Researcher: A glutamate on the target's C-terminal helix pairs with a binder arginine at the centre of this site. The target is cytokinin riboside 5'-monophosphate phosphoribohydrolase from Pseudomonadota, and the binder is an 89-residue helical miniprotein.

Target: MKKNTPAVCVFCGSLPGKNPKYTETARRLGTLIGEQGYRLVFGAGAVGLMGEVARAAQAAHAPVTGIIPRFLRSHEPPLETAEKLIFTTHMQERKQRMLHLADAFVLLPGGIGTLDEFFEVVVEGQLHVHKKPIVLINQDNFYVPLIKLLDHIVAEGFAHGNINALYHLATDADEAMDIVSTALSAGEASAAEDILQD

Starting binder: MSLAERIEDLLERLARAIARAYRALRRSGSGRDRRRYRRRLRRLFRAFYRLAMREGRAAAIRSFRRLIRRADPRLAGILTVLFEDFVDE

The two are predicted to dock like this:
């Protein structure tokens, strides 16, 4: 396990979705993670966009770590070729392990589970539990309804401040990984400055 | 200065700090001091790798070898081996 390599955590659907470009973007994202020398942290699933990201990352030589609750093994077959599989007791532990291991989060299109994960990392960023970059890939406007809901929440007075500052939007995998690499480099530069001060 | 220039400056400074930490580790007489300097050395390796690896593992190793040789040519060989081992942990 290459524990010193920066990790990109990907949240995405366990299904492929209707638009074939969802799969294309997932594959491109996995390839970029490997080509840029990162490791992948993901939900362990062998199917849907989740499987596509992981297989593409493996083909590009990224170490791949999957994290899955034991009870989901029969419903979401894990990718057996993953370099490491971590089995957890429950969903909360899965999310905490993914948050702990990741240096950045990238979201592809997905279902309710993907949104659960999105809000987990956004809320923890809002509460200053972490400062890790969060990138939402709005492939073919998939996330426009979510963005409208967030705007509505602000307009109705249930959110203070600029909720859209808690995450980044990208249109594709290339833009997403540009945002990730820049944010990680800036953060690592700040950390290095701190270490060098003694 | 640009982020790229800032990163290169930091990598040079990290290489010098790595050489200093390793020399201190080698001169340490107490187990406490050896553990202290070993921890600092590993923190410096991690910071160097994470900054340098944006172009991949191979590029990070080449950058480390180049800069550590400038910082302490006599230790460059051993420190490069130790860095490679660290990266692959």
């Amino acid at each position: 396990m290459k524990k010193n390599t920066p990790a990109v955590c990907v949240f995405c659907g366990s299904l492929p979705g209707k638009n074939p470009k969802y799969t294309e973007t997932a594959r491109r994202l996995g390839t970029l993670i490997g080509e840029q020398g990162y490791r992948l942290v993901f939900g362990a699933g062998a199917v849907g966009l989740m499987g596509e990201v992981a297989r593409a990352a493996q083909a590009a030589h990224a170490p791949v770590t999957g994290i899955i609750p034991r009870f989901l093994r029969s419903h979401e077959p894990p990718l057996e070729t993953a370099e490491k599989l971590i089995f957890t007791t429950h969903m909360q532990e899965r999310k905490q392990r993914m948050l702990h291991l990741a240096d950045a989060f990238v979201l592809l299109p997905g279902g309710i589970g993907t949104l659960d994960e999105f809000f987990e990392v956004v809320v923890e960023g809002q509460l200053h539990v972490h400062k890790k970059p969060i990138v939402l890939i709005n492939q073919d406007n998939f996330y426009v309804p979510l963005i409208k809901l967030l705007d509505h929440i602000v307009a109705e007075g249930f959110a203070h401040g600029n909720i859209n500052a808690l995450y980044h939007l990208a249109t594709d995998a290339d833009e997403a990984m540009d945002i990730v690499s820049t944010a990680l480099s800036a953060g690592e530069a700040s950390a290095a400055e701190d270490i060098l001060q003694d | 200065m640009s982020l790229a220039e800032r990163i290169e400056d930091l990598l040079e400074r990290l290489a010098r700090a790595i050489a200093r930490a390793y020399r201190a580790l080698r001169r340490s007489g107490s187990g406490r001091d050896r553990r202290r300097y070993r921890r600092r050395l590993r923190r410096l390796f991690r910071a160097f790798y994470r900054l340098a690896m944006r172009e991949g593992r191979a590029a990070a190793i080449r950058s480390f070898r180049r800069l550590i040789r400038r910082a302490d040519p006599r230790l460059a060989g051993i420190l490069t081996v130790l860095f490679e081992d660290f990266v692959d942990e």

Modeller: That glutamate is Glu188. The binder lies along its helix and reaches the target's N-terminal loop. Every structure and binding outcome here is computed, not measured. Each mutant is compared with the template, the best design so far.

Researcher: Binder Arg50 touches target Pro6 and forms salt bridges with Asp103 and Glu188. R50M: good idea or bad idea for binding?

Modeller: Bad idea; predicted binding drops. Methionine still meets Pro6 and Glu188, but it is uncharged, so the lost salt bridges probably explain the decline.

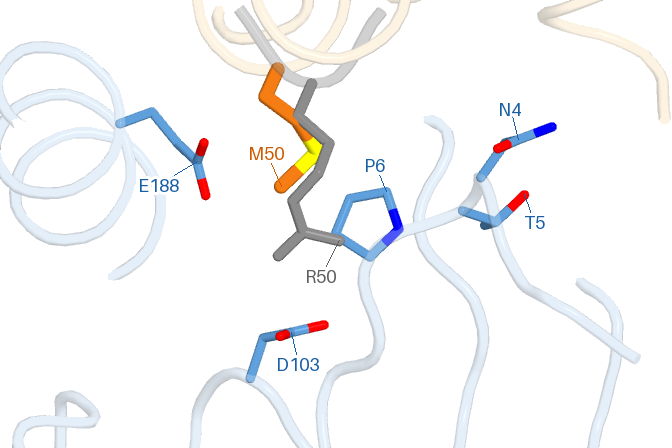
R50M near target Pro6, Asp103 and Glu188, with the old side chain gray, the new one orange and target residues blue. Dashes in these pictures mark polar contacts in a single prediction; some don't hold up in repeat predictions, and the text doesn't count them.

Researcher: Binder Leu14 rests against target Leu196, and binder Glu89 pairs with target Lys3. Does L14D+E89R hold on more tightly?

Modeller: Seemingly not; its predicted grip loosens greatly, with no reliable placement on the target. One edit puts charge into a hydrophobic contact and the other sets positive against positive. Either could be responsible.

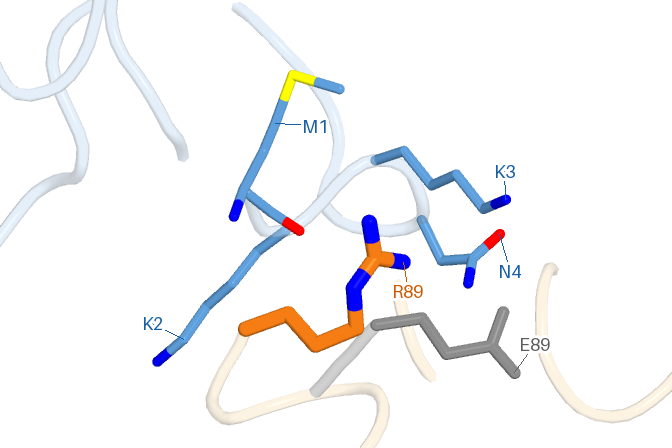
E89R, overlaid on the template's pose, near target Lys2 and Lys3.

Researcher: Binder Ala47 just grazes target Ile195. With A47I as the only difference, would binding remain the same?

Modeller: No, it is predicted to increase. Isoleucine reaches target Ala191, Ala192 and Ile195, probably filling a hydrophobic space that alanine leaves open. Binder Arg43 also meets Ile195, while binder Arg6 loses target Ala189 and Ser190. This becomes the template.

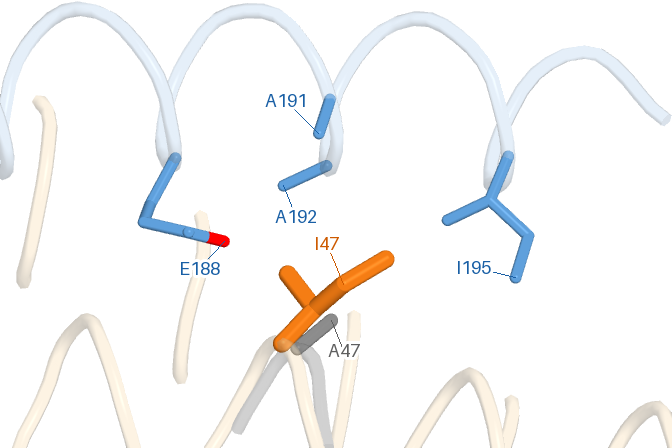
A47I beside target Ala191, Ala192 and Ile195.

Researcher: Binder Arg50 now also hydrogen-bonds to target Asn4's backbone, and binder Met53 lies against target Pro6 and Gly37. Would R50E+M53F mature affinity?

Modeller: No, it sharply erodes predicted affinity and leaves the pose uncertain. Glutamate would face two target acids, a likely repulsion, though the bulky phenylalanine may contribute.

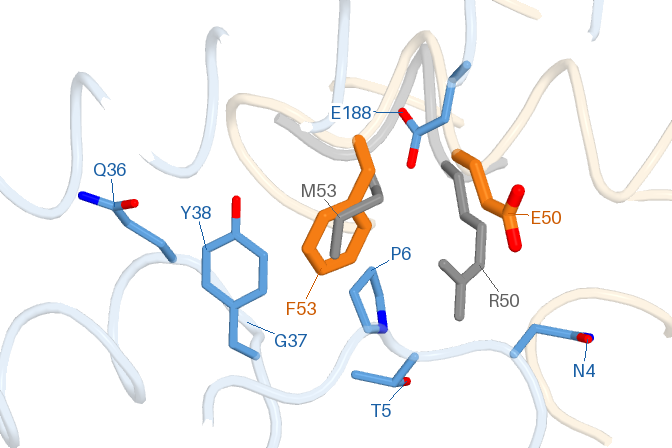
R50E+M53F near target Pro6, Gly37 and Glu188.

Researcher: Binder Arg46 brushes target Asn4, while binder Arg50 holds its two salt bridges. Is R46L+R50V a good idea?

Modeller: A very bad one for predicted binding, and no dependable complex emerges. Neither hydrophobic side chain can make salt bridges or hydrogen bonds, which probably matters on this polar patch. Their shares cannot be separated.

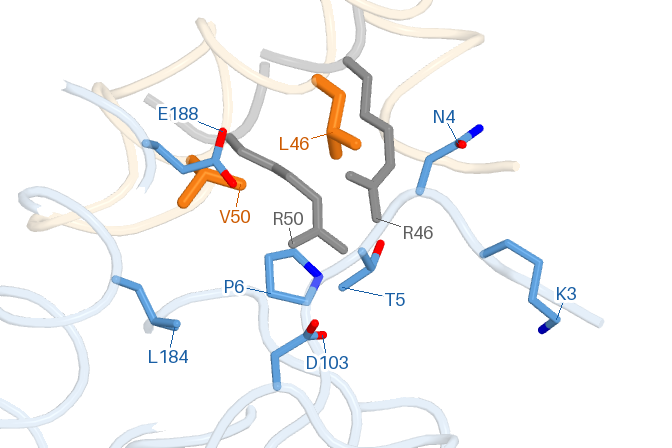
R46L+R50V near target Asn4, Asp103 and Glu188.

Researcher: Binder Leu10 sits against target Ala189, Ala192 and Glu193. Does L10K grip more tightly?

Modeller: Seemingly not; the modelled grip is far looser and the docking unreliable. Despite the nearby glutamate, lysine's charge probably suits the two alanines poorly.

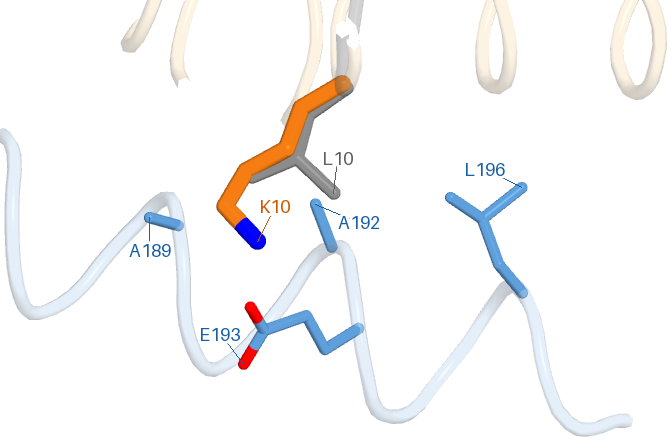
L10K, overlaid on the template's pose, near target Ala189, Ala192 and Glu193.

Researcher: Binder Met53 covers target Pro6 and Gly37. Would M53V alone leave binding unchanged?

Modeller: No, computed binding increases, making this the template. Valine keeps both contacts, although binder Arg50 loses its hydrogen bond to target Asn4. A compact side chain may fit this shallow spot better, but the contacts don't establish why.

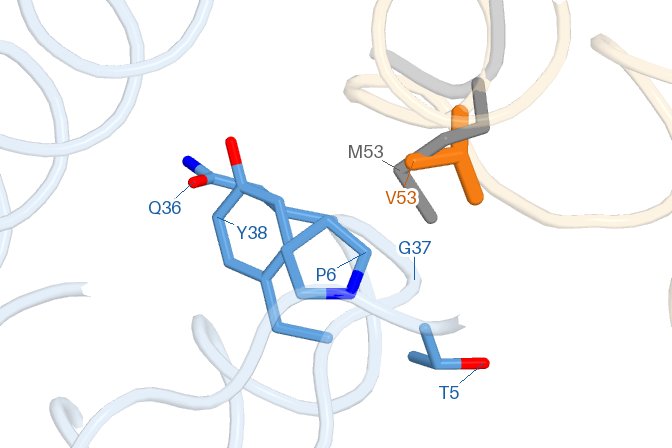
M53V beside target Pro6 and Gly37.

Researcher: Binder Asp88 only skims target Lys2. Is D88A an affinity-maturing edit?

Modeller: No, predicted affinity falls steeply. Alanine makes no lasting contact. Attraction to the target's lysine-rich N-terminus may be lost, but so faint a contact hardly explains the size of the drop.

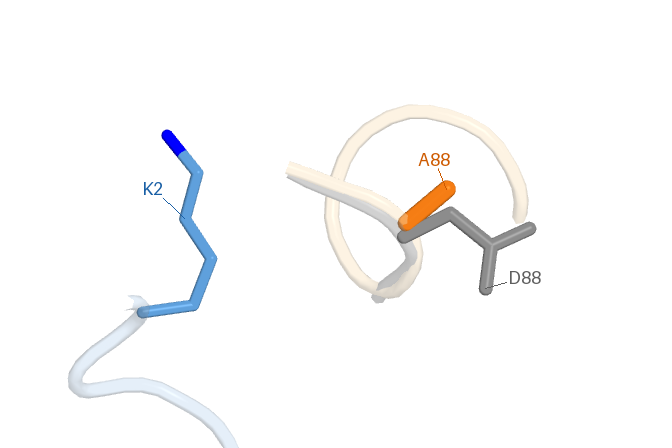
D88A near target Lys2.

Researcher: Binder Arg50 still touches target Pro6 and bridges Asp103 and Glu188. Good or bad idea, R50Y?

Modeller: Bad; expected binding drops a long way. Tyrosine touches target Asn4, Thr5, Pro6 and Glu188, but both salt bridges vanish, as do binder Arg46's hydrogen bonds to target Lys3 and Asn4. Broader contact apparently cannot replace the charge.

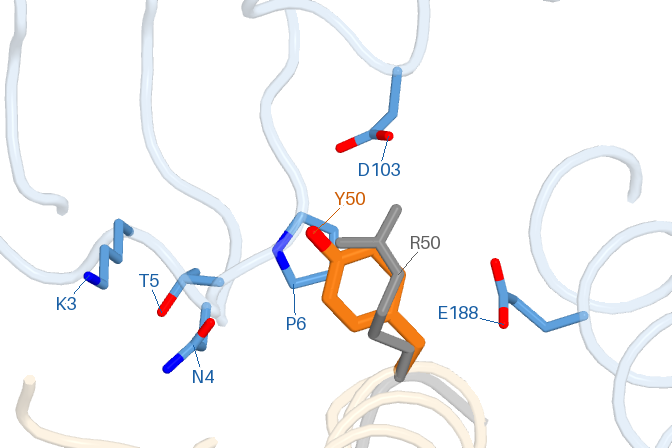
R50Y among target Asn4, Thr5, Pro6, Asp103 and Glu188.

Researcher: Binder Glu55 lightly touches target Glu35 and Gln36. Does E55V hold on more tightly?

Modeller: Seemingly not; its predicted grip stays similar, and the template stands. Valine is just as marginal, suggesting that this edge position contributes little.

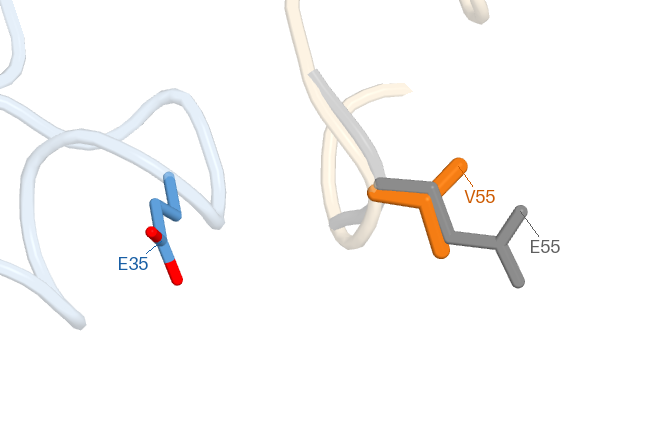
E55V near target Glu35.

Researcher: Binder Ile47 nestles against target Ala191, Ala192 and Ile195. Would binding stay the same with I47R?

Modeller: No, it is predicted to decrease greatly, without a trustworthy pose. A long, charged side chain probably cannot settle into that hydrophobic patch.

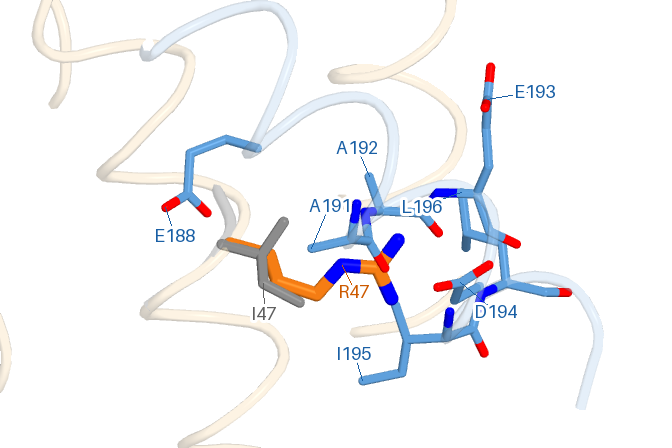
I47R, overlaid on the template's pose, near target Ala191, Ala192 and Ile195.

Researcher: Binder Arg54 hydrogen-bonds to target Ser181. Binder Phe86 touches target Asn4 and bonds to it through the backbone. Does R54L+F86W mature affinity?

Modeller: No, it badly erodes modelled affinity. Leucine touches Ser181 without a hydrogen bond, and tryptophan keeps the Asn4 contacts. Elsewhere, binder Arg46 loses its bonds to target Lys3 and Asn4, and binder Leu10 leaves target Glu193. The binder may shift, through either edit.

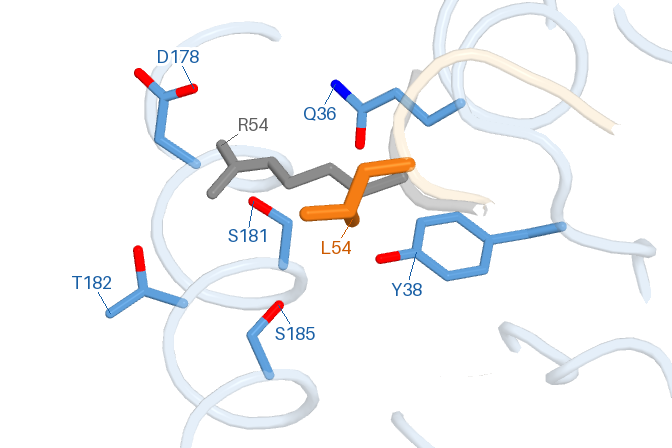
R54L near target Tyr38, Ser181 and Ser185.

Researcher: Binder Leu44 lies against target Ile195, and binder Asp88 skims target Lys2. L44M+D88W: good idea or bad?

Modeller: Bad, with a large predicted loss. Methionine keeps the Ile195 contact, while tryptophan finds no stable partner. Given D88A, losing the aspartate is the likelier cause, though neither edit is isolated here.

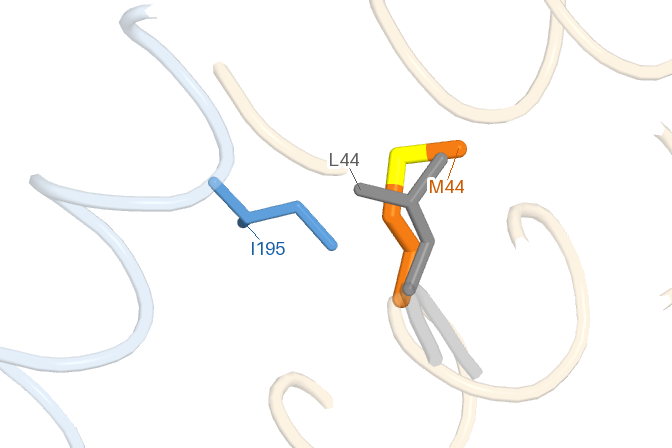
L44M beside target Ile195.

Researcher: Binder Tyr22 has no regular target contact, and binder Arg54 bonds to target Ser181. Does Y22E+R54P hold more tightly?

Modeller: Seemingly yes, in the predictions, and it becomes the template. Binder Glu22 stays off the interface, and Pro54 grazes target Glu35, Gln36, Tyr38 and Ser185. Binder Leu51 gains target Ser185, and binder Val53 gains target Tyr38. Proline may reshape the helix for a closer fit, but the credit belongs to the pair.

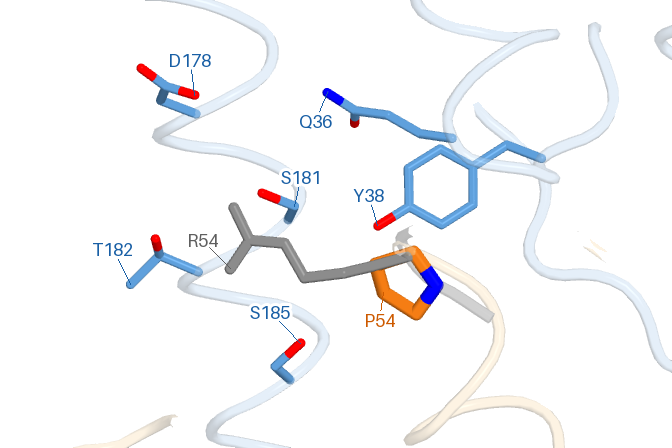
R54P near target Gln36, Tyr38 and Ser185.

Researcher: Binder Ile61 and Ile78 make no sustained contact with the target. Would I61F+I78P leave binding the same?

Modeller: No, predicted binding increases, so both edits join the template. Neither new residue engages the target, and binder Tyr49 loses target Asn4. The contacts don't explain the gain; it might arise within the binder's fold.

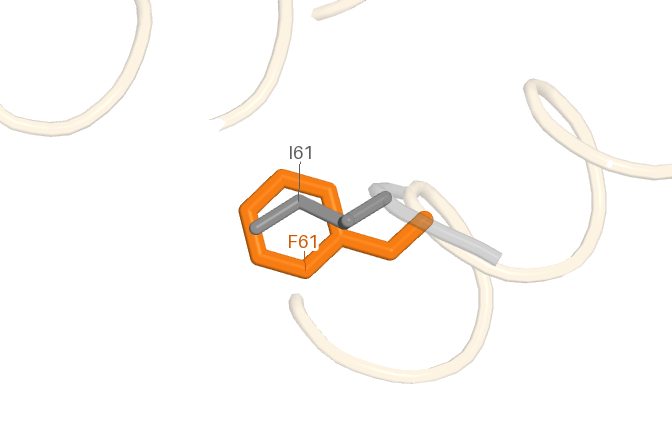
I61F, with no target residue close enough to draw.

Researcher: Binder Arg70 and Val81 are also off the interface. Would R70E+V81E count as affinity-maturing?

Modeller: No, computed affinity stays flat, and the template stays. Binder Leu3 picks up target Thr182, but neither glutamate engages the target, which may be why they are tolerated.

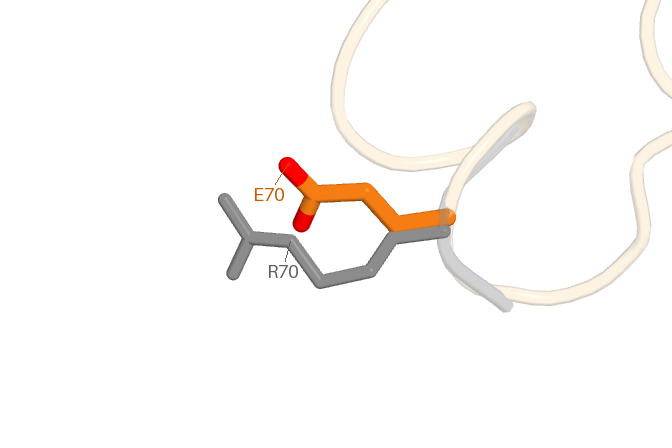
R70E, with no target residue close enough to draw.

Researcher: Binder Arg6 forms a salt bridge with target Glu193, and binder Leu44 touches target Ile195. Is R6E+L44Y a good idea?

Modeller: No; predicted binding drops. Tyrosine keeps the Ile195 contact, but binder Glu6 sits near Glu193, which pairs with binder Arg13 instead. Binder Leu14, Arg40 and Leu51 lose contacts with target Ala192, Ile195 and Ser185, respectively. Repulsion or the ring's bulk could be responsible.

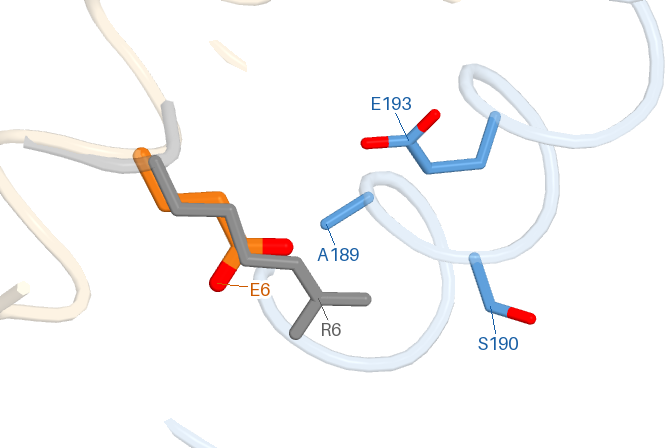
R6E near target Ala189, Ser190 and Glu193.

Researcher: Which design is best overall?

Modeller: The one carrying Y22E+A47I+M53V+R54P+I61F+I78P. It is predicted to bind far better than the start, with a confidently modelled interface.

Final binder: MSLAERIEDLLERLARAIARAERALRRSGSGRDRRRYRRRLRRLFRIFYRLAVPEGRAAAFRSFRRLIRRADPRLAGPLTVLFEDFVDE

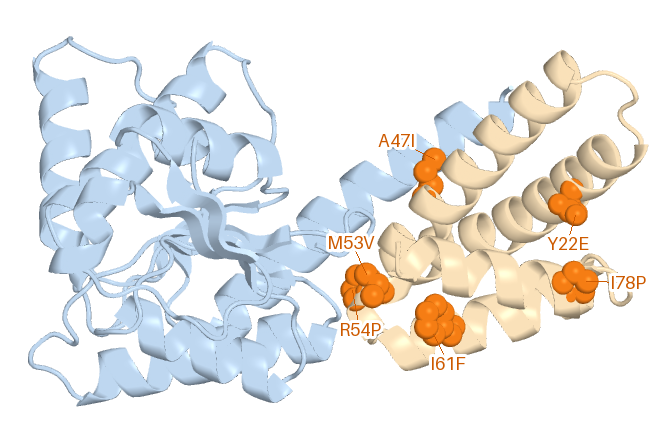
The final complex, with the target pale blue, the binder pale orange and side chains that differ from the start as orange spheres.

Researcher: What does this target want from a binder?

Modeller: The predictions favor hydrophobic side chains along its C-terminal helix: binder Leu10, Leu14, Leu44, Ile47 and Leu51 cover target Ala189, Ala191, Ala192, Ile195 and Leu196. They favor arginine at binder position 50 for target Asp103 and Glu188, and valine at 53 against target Pro6, Gly37 and Tyr38.

At the edges, they favor keeping binder Asp88 near target Lys2 and, less certainly, binder Arg6 by target Glu193 and binder Arg46 and Phe86 by target Asn4. Binder Glu22, Pro54, Phe61 and Pro78 are supported only in their pairs. The edits to avoid, by these predictions, are those that put positive charge at binder positions 10 or 47, replace Arg50 or remove Asp88.